The starting design is a 67-residue helical minibinder that lays helices 1 and 3 against a peptidase inhibitor family I36 protein.

Target sequence: MISKPTARLAATLLAIGTAMTTSAAAQAASCPSGQFCAWTDADFGGQRTNWSGDDHDWEDPIQDQDSSWANHGISGPGIKDHVQVYENPGLVGFGTVCLGPGQEITSNGWANDSGDSHTWKMEC

Starting design: SEENEAKKRLMRKIEKIVEEGVKAGKTPDEIVAEVEKEIDPNNMGEFAKQILESVKEMIEKMLAARS

Structure prediction before any mutation:
Amino acid sequence: MISKPTARLAATLLAIGTAMTTSAAAQAASCPSGQFCAWTDADFGGQRTNWSGDDHDWEDPIQDQDSSWANHGISGPGIKDHVQVYENPGLVGFGTVCLGPGQEITSNGWANDSGDSHTWKMEC
Amino acid sequence: SEENEAKKRLMRKIEKIVEEGVKAGKTPDEIVAEVEKEIDPNNMGEFAKQILESVKEMIEKMLAARS
């Protein structure tokens, strides 16, 4: 639960280290509709990065740090709604996870901390 | 971590098997059989399905690029 917004402290911070714990389900639900999300910790924890399109060269904090994933992409005729993650930039090398529309993955030992690019595709 | 480094070493070894197999004209089935020998139960065997699906994709991409 969010105990208080750091913005109200106008000054703070922010971030002053207010610790908030939320459930994995709430974190996965936070992934915007139409987007692919990846988190630096398992169970949708840590820092989230999200995209509406492809990214051929992931950056910090998610580069080589992805540990959970959610595909909230939109489905429909002719729409690429599956997401394939790759171990290297440029969509080369091993595919790590491939997520269909609506799929959420809390952890995957093969894919963990290995992602460097992704593309939307019609199927896995 | 040591598991992540072991995973990366396995990835590189398998990529080499696939690359060399395609260049040598091996069939996809022959290449997959060689890769399967590298996936033992004590070293990433639980991910065998994911590894083999990715291997099949790599083979398809390499063969398409040669056409």

The binder gathers around two aromatic residues in the target's loops. Binder K7, M11, F47, Q50 and I51 surround target W110, while M11, I14, E15, S54 and M58 cover target F94. Binder R12 forms a salt bridge with target E87, and E57 hydrogen-bonds to target Y86. Throughout, residues numbered above 67 are the target's and the rest are the binder's. All structures and binding outcomes here come from computation, not measurement.

After K7R/F47Y, the binder is predicted to lose affinity relative to the start. In helix 1, K7 hydrogen-bonds to S114 and the backbone of W110 and N112, whereas R7 only rests against W110. Y47, in the loop before helix 3, adds a hydrogen bond to the G109 backbone, which may be too little compensation. The start remains the working design.

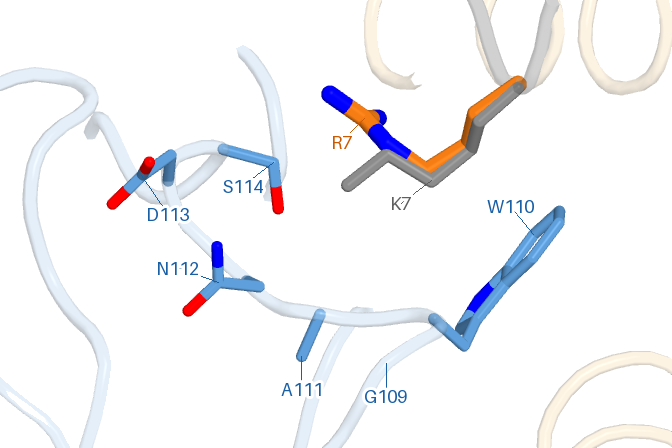
K7R beside target residues G109 to S114, with the old side chain gray, the new one orange and the target blue. Here and below, any dashes link polar atoms that lie close in one sampled model; the description keeps to bonds found in a majority of the models.

The predicted effect of I51R/E57L on binding is strongly negative. These helix 3 replacements put a charge where isoleucine meets W110 and remove the carboxylate that bonds to Y86. Either could be costly, but the mutant cannot be placed reliably on the target, so its contacts are unknown.

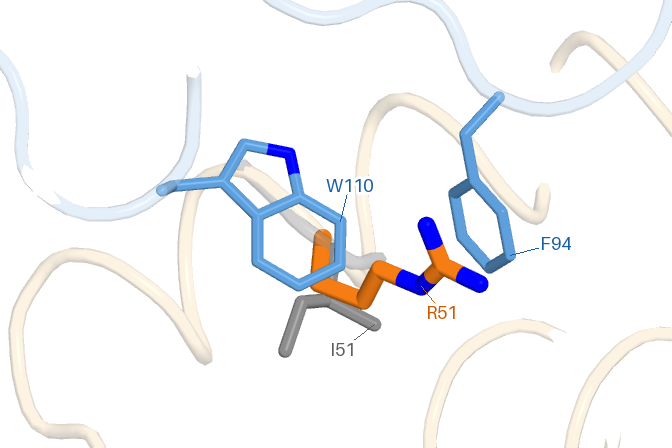
I51R laid onto the earlier design's pose, near target F94 and W110.

The bottom line on M11F/F47Q is much poorer predicted binding. A rigid ring replaces the flexible methionine touching F94 and W110, and a polar amide replaces the ring lying on G109 and W110. No dependable pose emerges, so disrupted packing is only a plausible explanation.

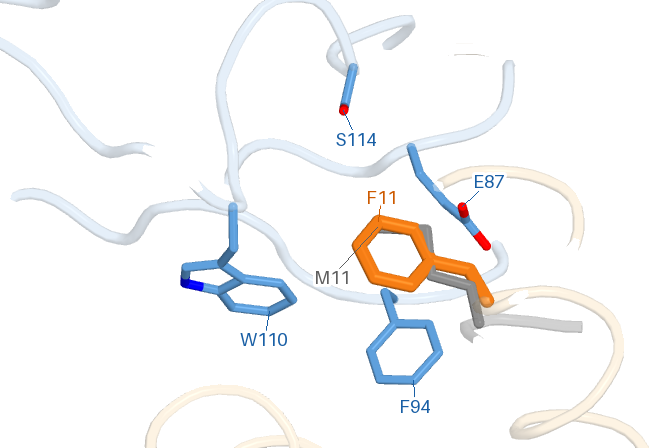
M11F with target E87, F94, W110 and S114.

If K7A/M11R is introduced, the computed verdict for binding is a large improvement. A7 gives up the lysine's hydrogen bonds but still touches W110. R11 takes over bonding to S114 and the W110 backbone, keeps contact with F94 and adds a salt bridge to E87. Binder E3 and N4 also reach G109 and N112, although F47 and Q50 lose some packing. Arginine seems suited to a site that is both aromatic and acidic, and alanine may give it room. The pair enters the working design.

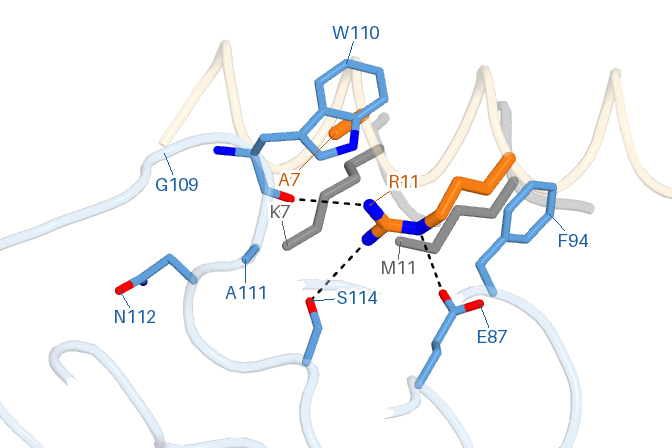
K7A/M11R with target E87, F94, W110, N112 and S114.

Compared with the working design, E3Q/L10F produces far looser predicted binding. Near the start of helix 1, Q3 largely loses the contact E3 makes with G109. F10 presses on W110, which leucine only grazes, while N4 stops packing against N112. The larger ring may shift this end of the helix.

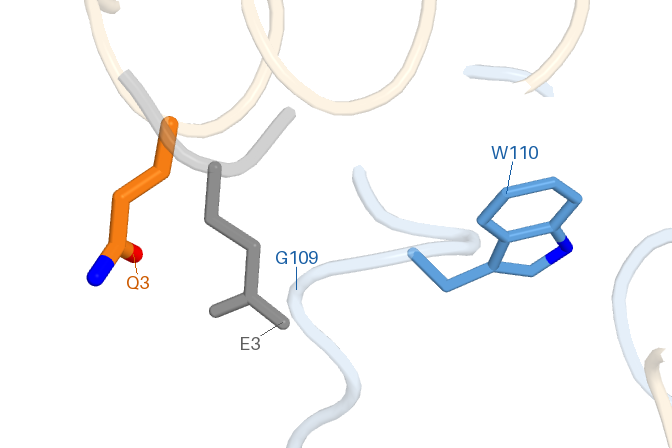
E3Q near target G109 and W110.

Of the working design and the K8H/E53Y mutant, the better predicted binder is the working design, by far. Unlike the loosely engaged K8, H8 hydrogen-bonds to the backbone of G109 and N112. In helix 3, Y53 reaches K121 and C124, where glutamate has no steady partner. However, E3 leaves G109 and N4 loses its backbone bond to N112, so the new contacts may displace more useful ones.

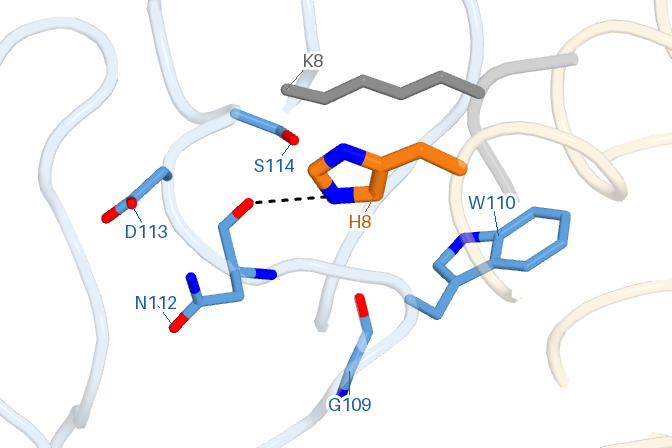
K8H with target G109, W110 and N112 to S114.

After R12K/E53Y, the binder is expected to show a loss in affinity. Y53 now meets Q84 and hydrogen-bonds to Y86 and K121 on the target's strands. K12 keeps its positive charge but loses the salt bridge to E87, perhaps because lysine lacks arginine's reach and broad bonding group.

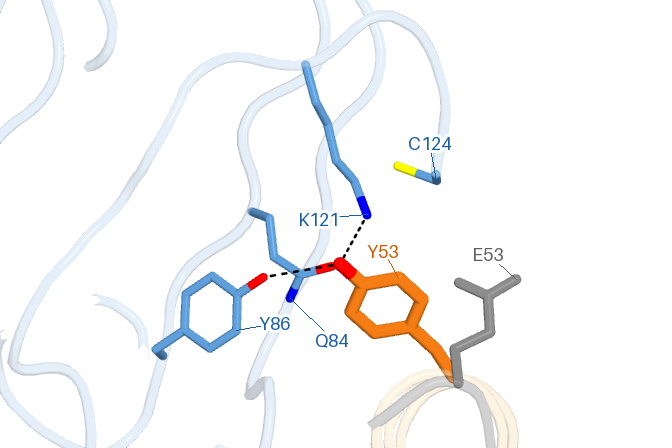
E53Y with target Q84, Y86, K121 and C124.

The modelled effect of M44W/F47Y on binding is positive. In the binder's loop, W44 offers W110 a broader surface than methionine does. Y47 retains contact with N108 and W110, and both touches G109 and bonds to its backbone. Since F47Y also appears in the unfavorable K7R/F47Y mutant, that bond alone does not guarantee a gain. Both replacements are carried forward.

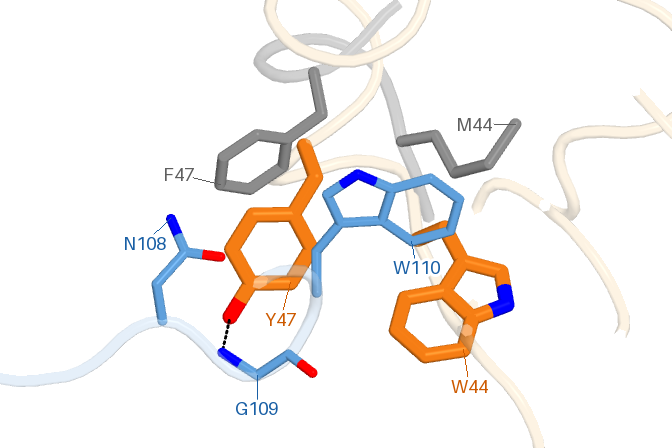
M44W/F47Y with target N108, G109 and W110.

For Y47S/Q50P, the bottom line is much poorer computed binding. Serine only brushes the target loop that tyrosine covers, and P50 loses the glutamine's hydrogen bonds to N108 and the T96 backbone. Proline may also distort helix 3, because it has no backbone NH to donate.

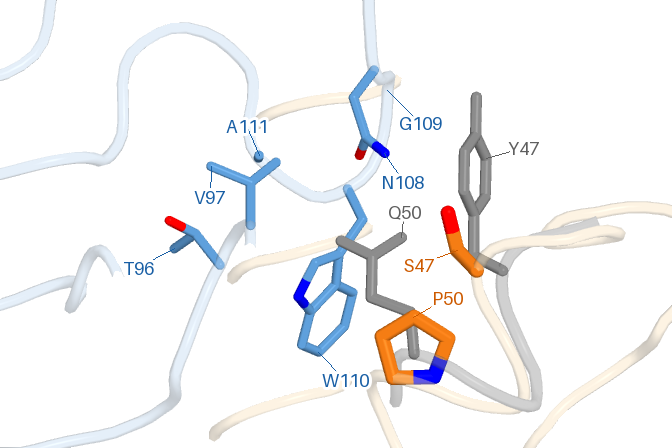
Y47S/Q50P with target T96, V97 and N108 to A111.

If R11W/I51N is introduced, the predicted verdict for binding is severe impairment. Tryptophan cannot reproduce the R11 salt bridge to E87, and asparagine puts a polar group where I51 meets F94 and W110. These are chemical inferences, as the mutant's position on the target is uncertain.

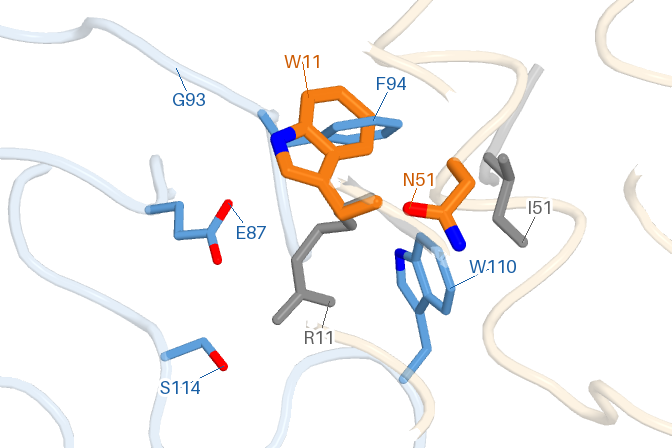
R11W/I51N laid onto the earlier design's pose, with target E87, F94, W110 and S114.

Set against the working design, N4T/E15Y produces roughly equivalent predicted binding. T4, like N4, hydrogen-bonds to N112. Y15 removes a negative charge near E87 and trades contact with F94 for G93. Binder K8 gains contacts with D113 and S114, but R12 loses its salt bridge. Gains and losses may cancel, and neither replacement is kept.

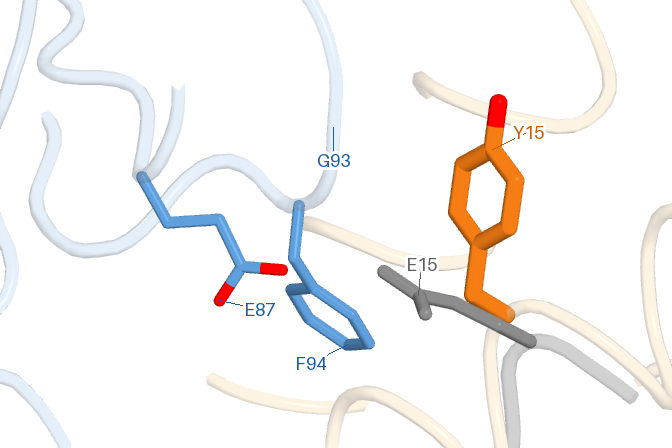
E15Y with target E87, G93 and F94.

Between the working design and the E3R/A48L mutant, the better predicted binder is the mutant. Direct contacts do not explain this: R3 only skims G109, and L48 in helix 3, like the alanine before it, has no steady target partner. The benefit may be indirect, since N4 now sits against N112 and hydrogen-bonds to it and D113. Both replacements join the working design.

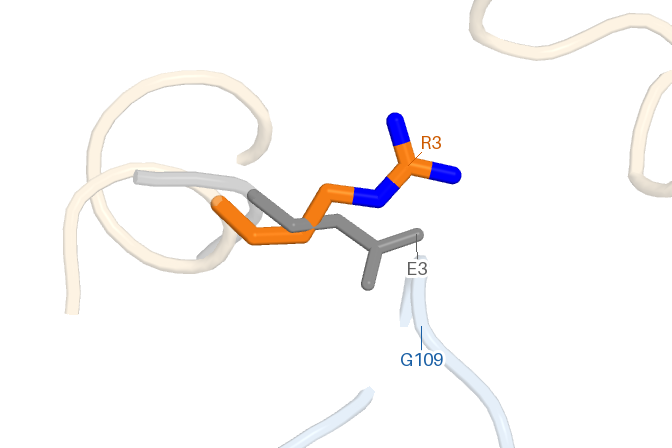
E3R beside target G109.

After A7I/L10W, the binder shows a large loss in predicted affinity. Both positions touch W110 before and after, but N4 loses its hold on N112 and R11 packs less closely with E87. The added bulk plausibly nudges helix 1 out of place, echoing the mutant containing L10F.

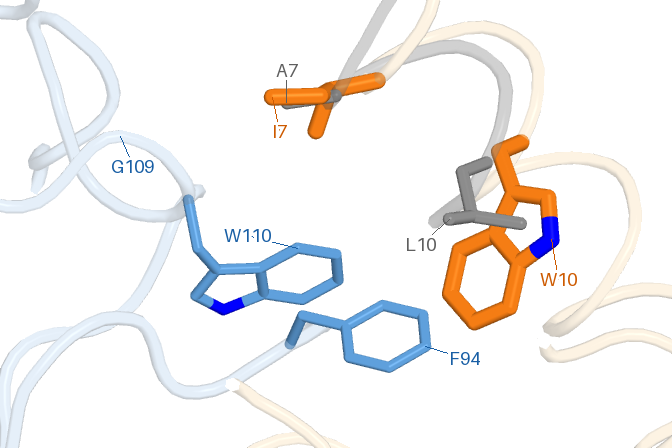
A7I/L10W with target F94, G109 and W110.

The expected effect of I14M/Y47A on binding is negative. In helix 1, M14 keeps contact with F94 and extends to W110. A47, however, gives up the tyrosine's bond to G109 and nearly all its packing, which probably outweighs anything methionine adds.

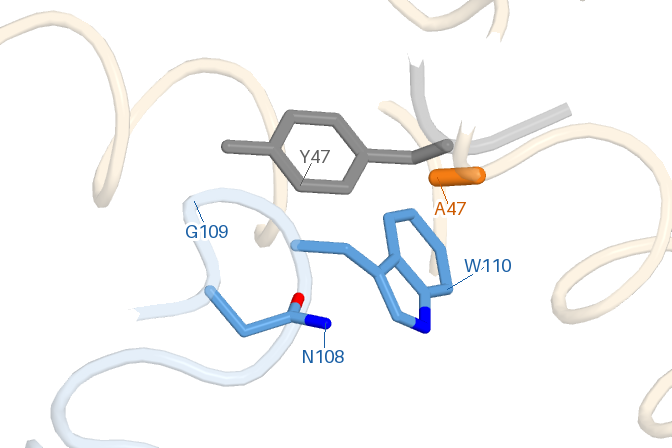
Y47A with target N108, G109 and W110.

The bottom line on A7K/R11M, which restores two starting residues, is far poorer predicted binding. K7 recovers its original hydrogen bonds, and M11 lies against E87, F94 and W110. Yet the R11 salt bridge is gone, as are the N4 contacts with N112 and D113. This supports the idea that the target loop is better engaged from position 11 than from position 7.

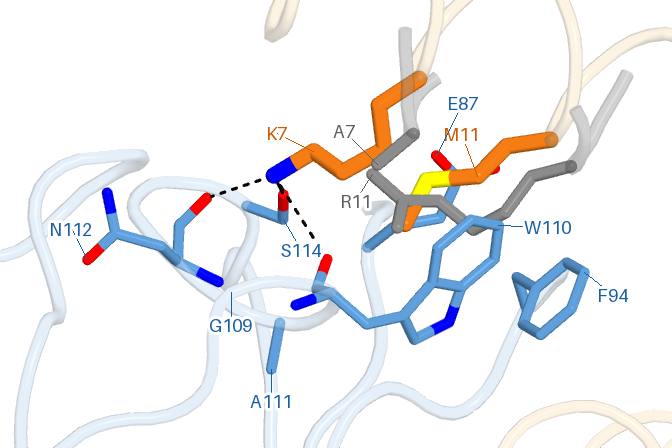
A7K/R11M with target E87, F94, W110, N112 and S114.

If E15L/I51H is introduced, the modelled verdict for binding is a large impairment. L15 removes the like charge near E87 but loses contact with F94. H51 still touches W110 and even hydrogen-bonds to it, while N4 exchanges its bonds to N112 and D113 for one to the N112 backbone. The histidine's new bond may not repay the cost of burying a polar ring.

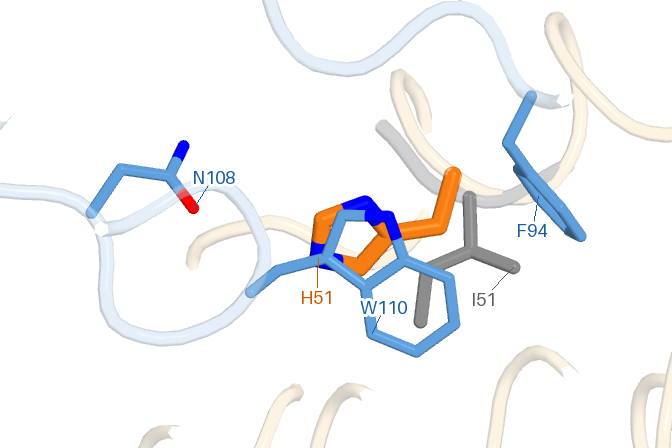
I51H with target F94, N108 and W110.

The best design overall carries E3R/K7A/M11R/M44W/F47Y/A48L. It is predicted to bind far better than the start, with a confidently modelled interface.

Final design: SERNEAAKRLRRKIEKIVEEGVKAGKTPDEIVAEVEKEIDPNNWGEYLKQILESVKEMIEKMLAARS

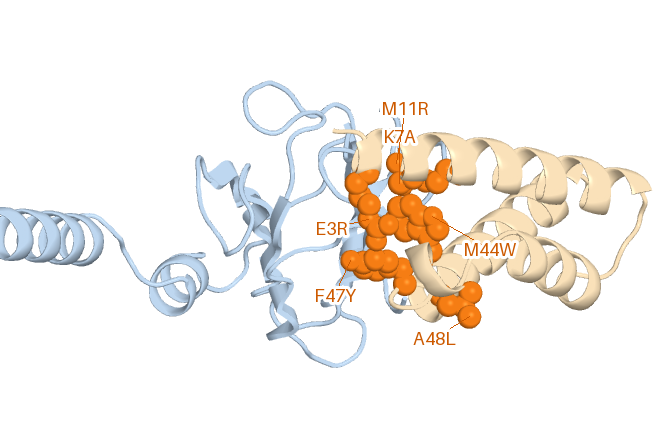
The whole final complex, with the target pale blue, the binder pale orange and side chains that differ from the start as orange spheres.

The predictions favor a binder that covers target F94 and W110 while bonding to the polar groups around them. Because replacements come in pairs, preferences at single positions remain inferences. In helix 1, the favored arrangement is a small alanine at 7 with arginine at 11, which links E87, F94, W110 and S114. R12 adds a salt bridge to E87, and a small polar residue at 4 engages N112. In the binder's loop, aromatic W44 and Y47 suit W110, with the tyrosine also bonding to G109.

In helix 3, the predictions favor nonpolar I51 against W110 and a hydrogen-bonding Q50 toward T96 and N108. Binder I14, S54 and M58 cover F94, while E57 and K61 bond to Y86. They disfavor extra bulk at 7 and 10, aromatics at 11, small side chains at 47, proline at 50, and polar or charged residues at 51. New contacts, such as those from tyrosine at 53, appear to offer little when established ones are lost in exchange.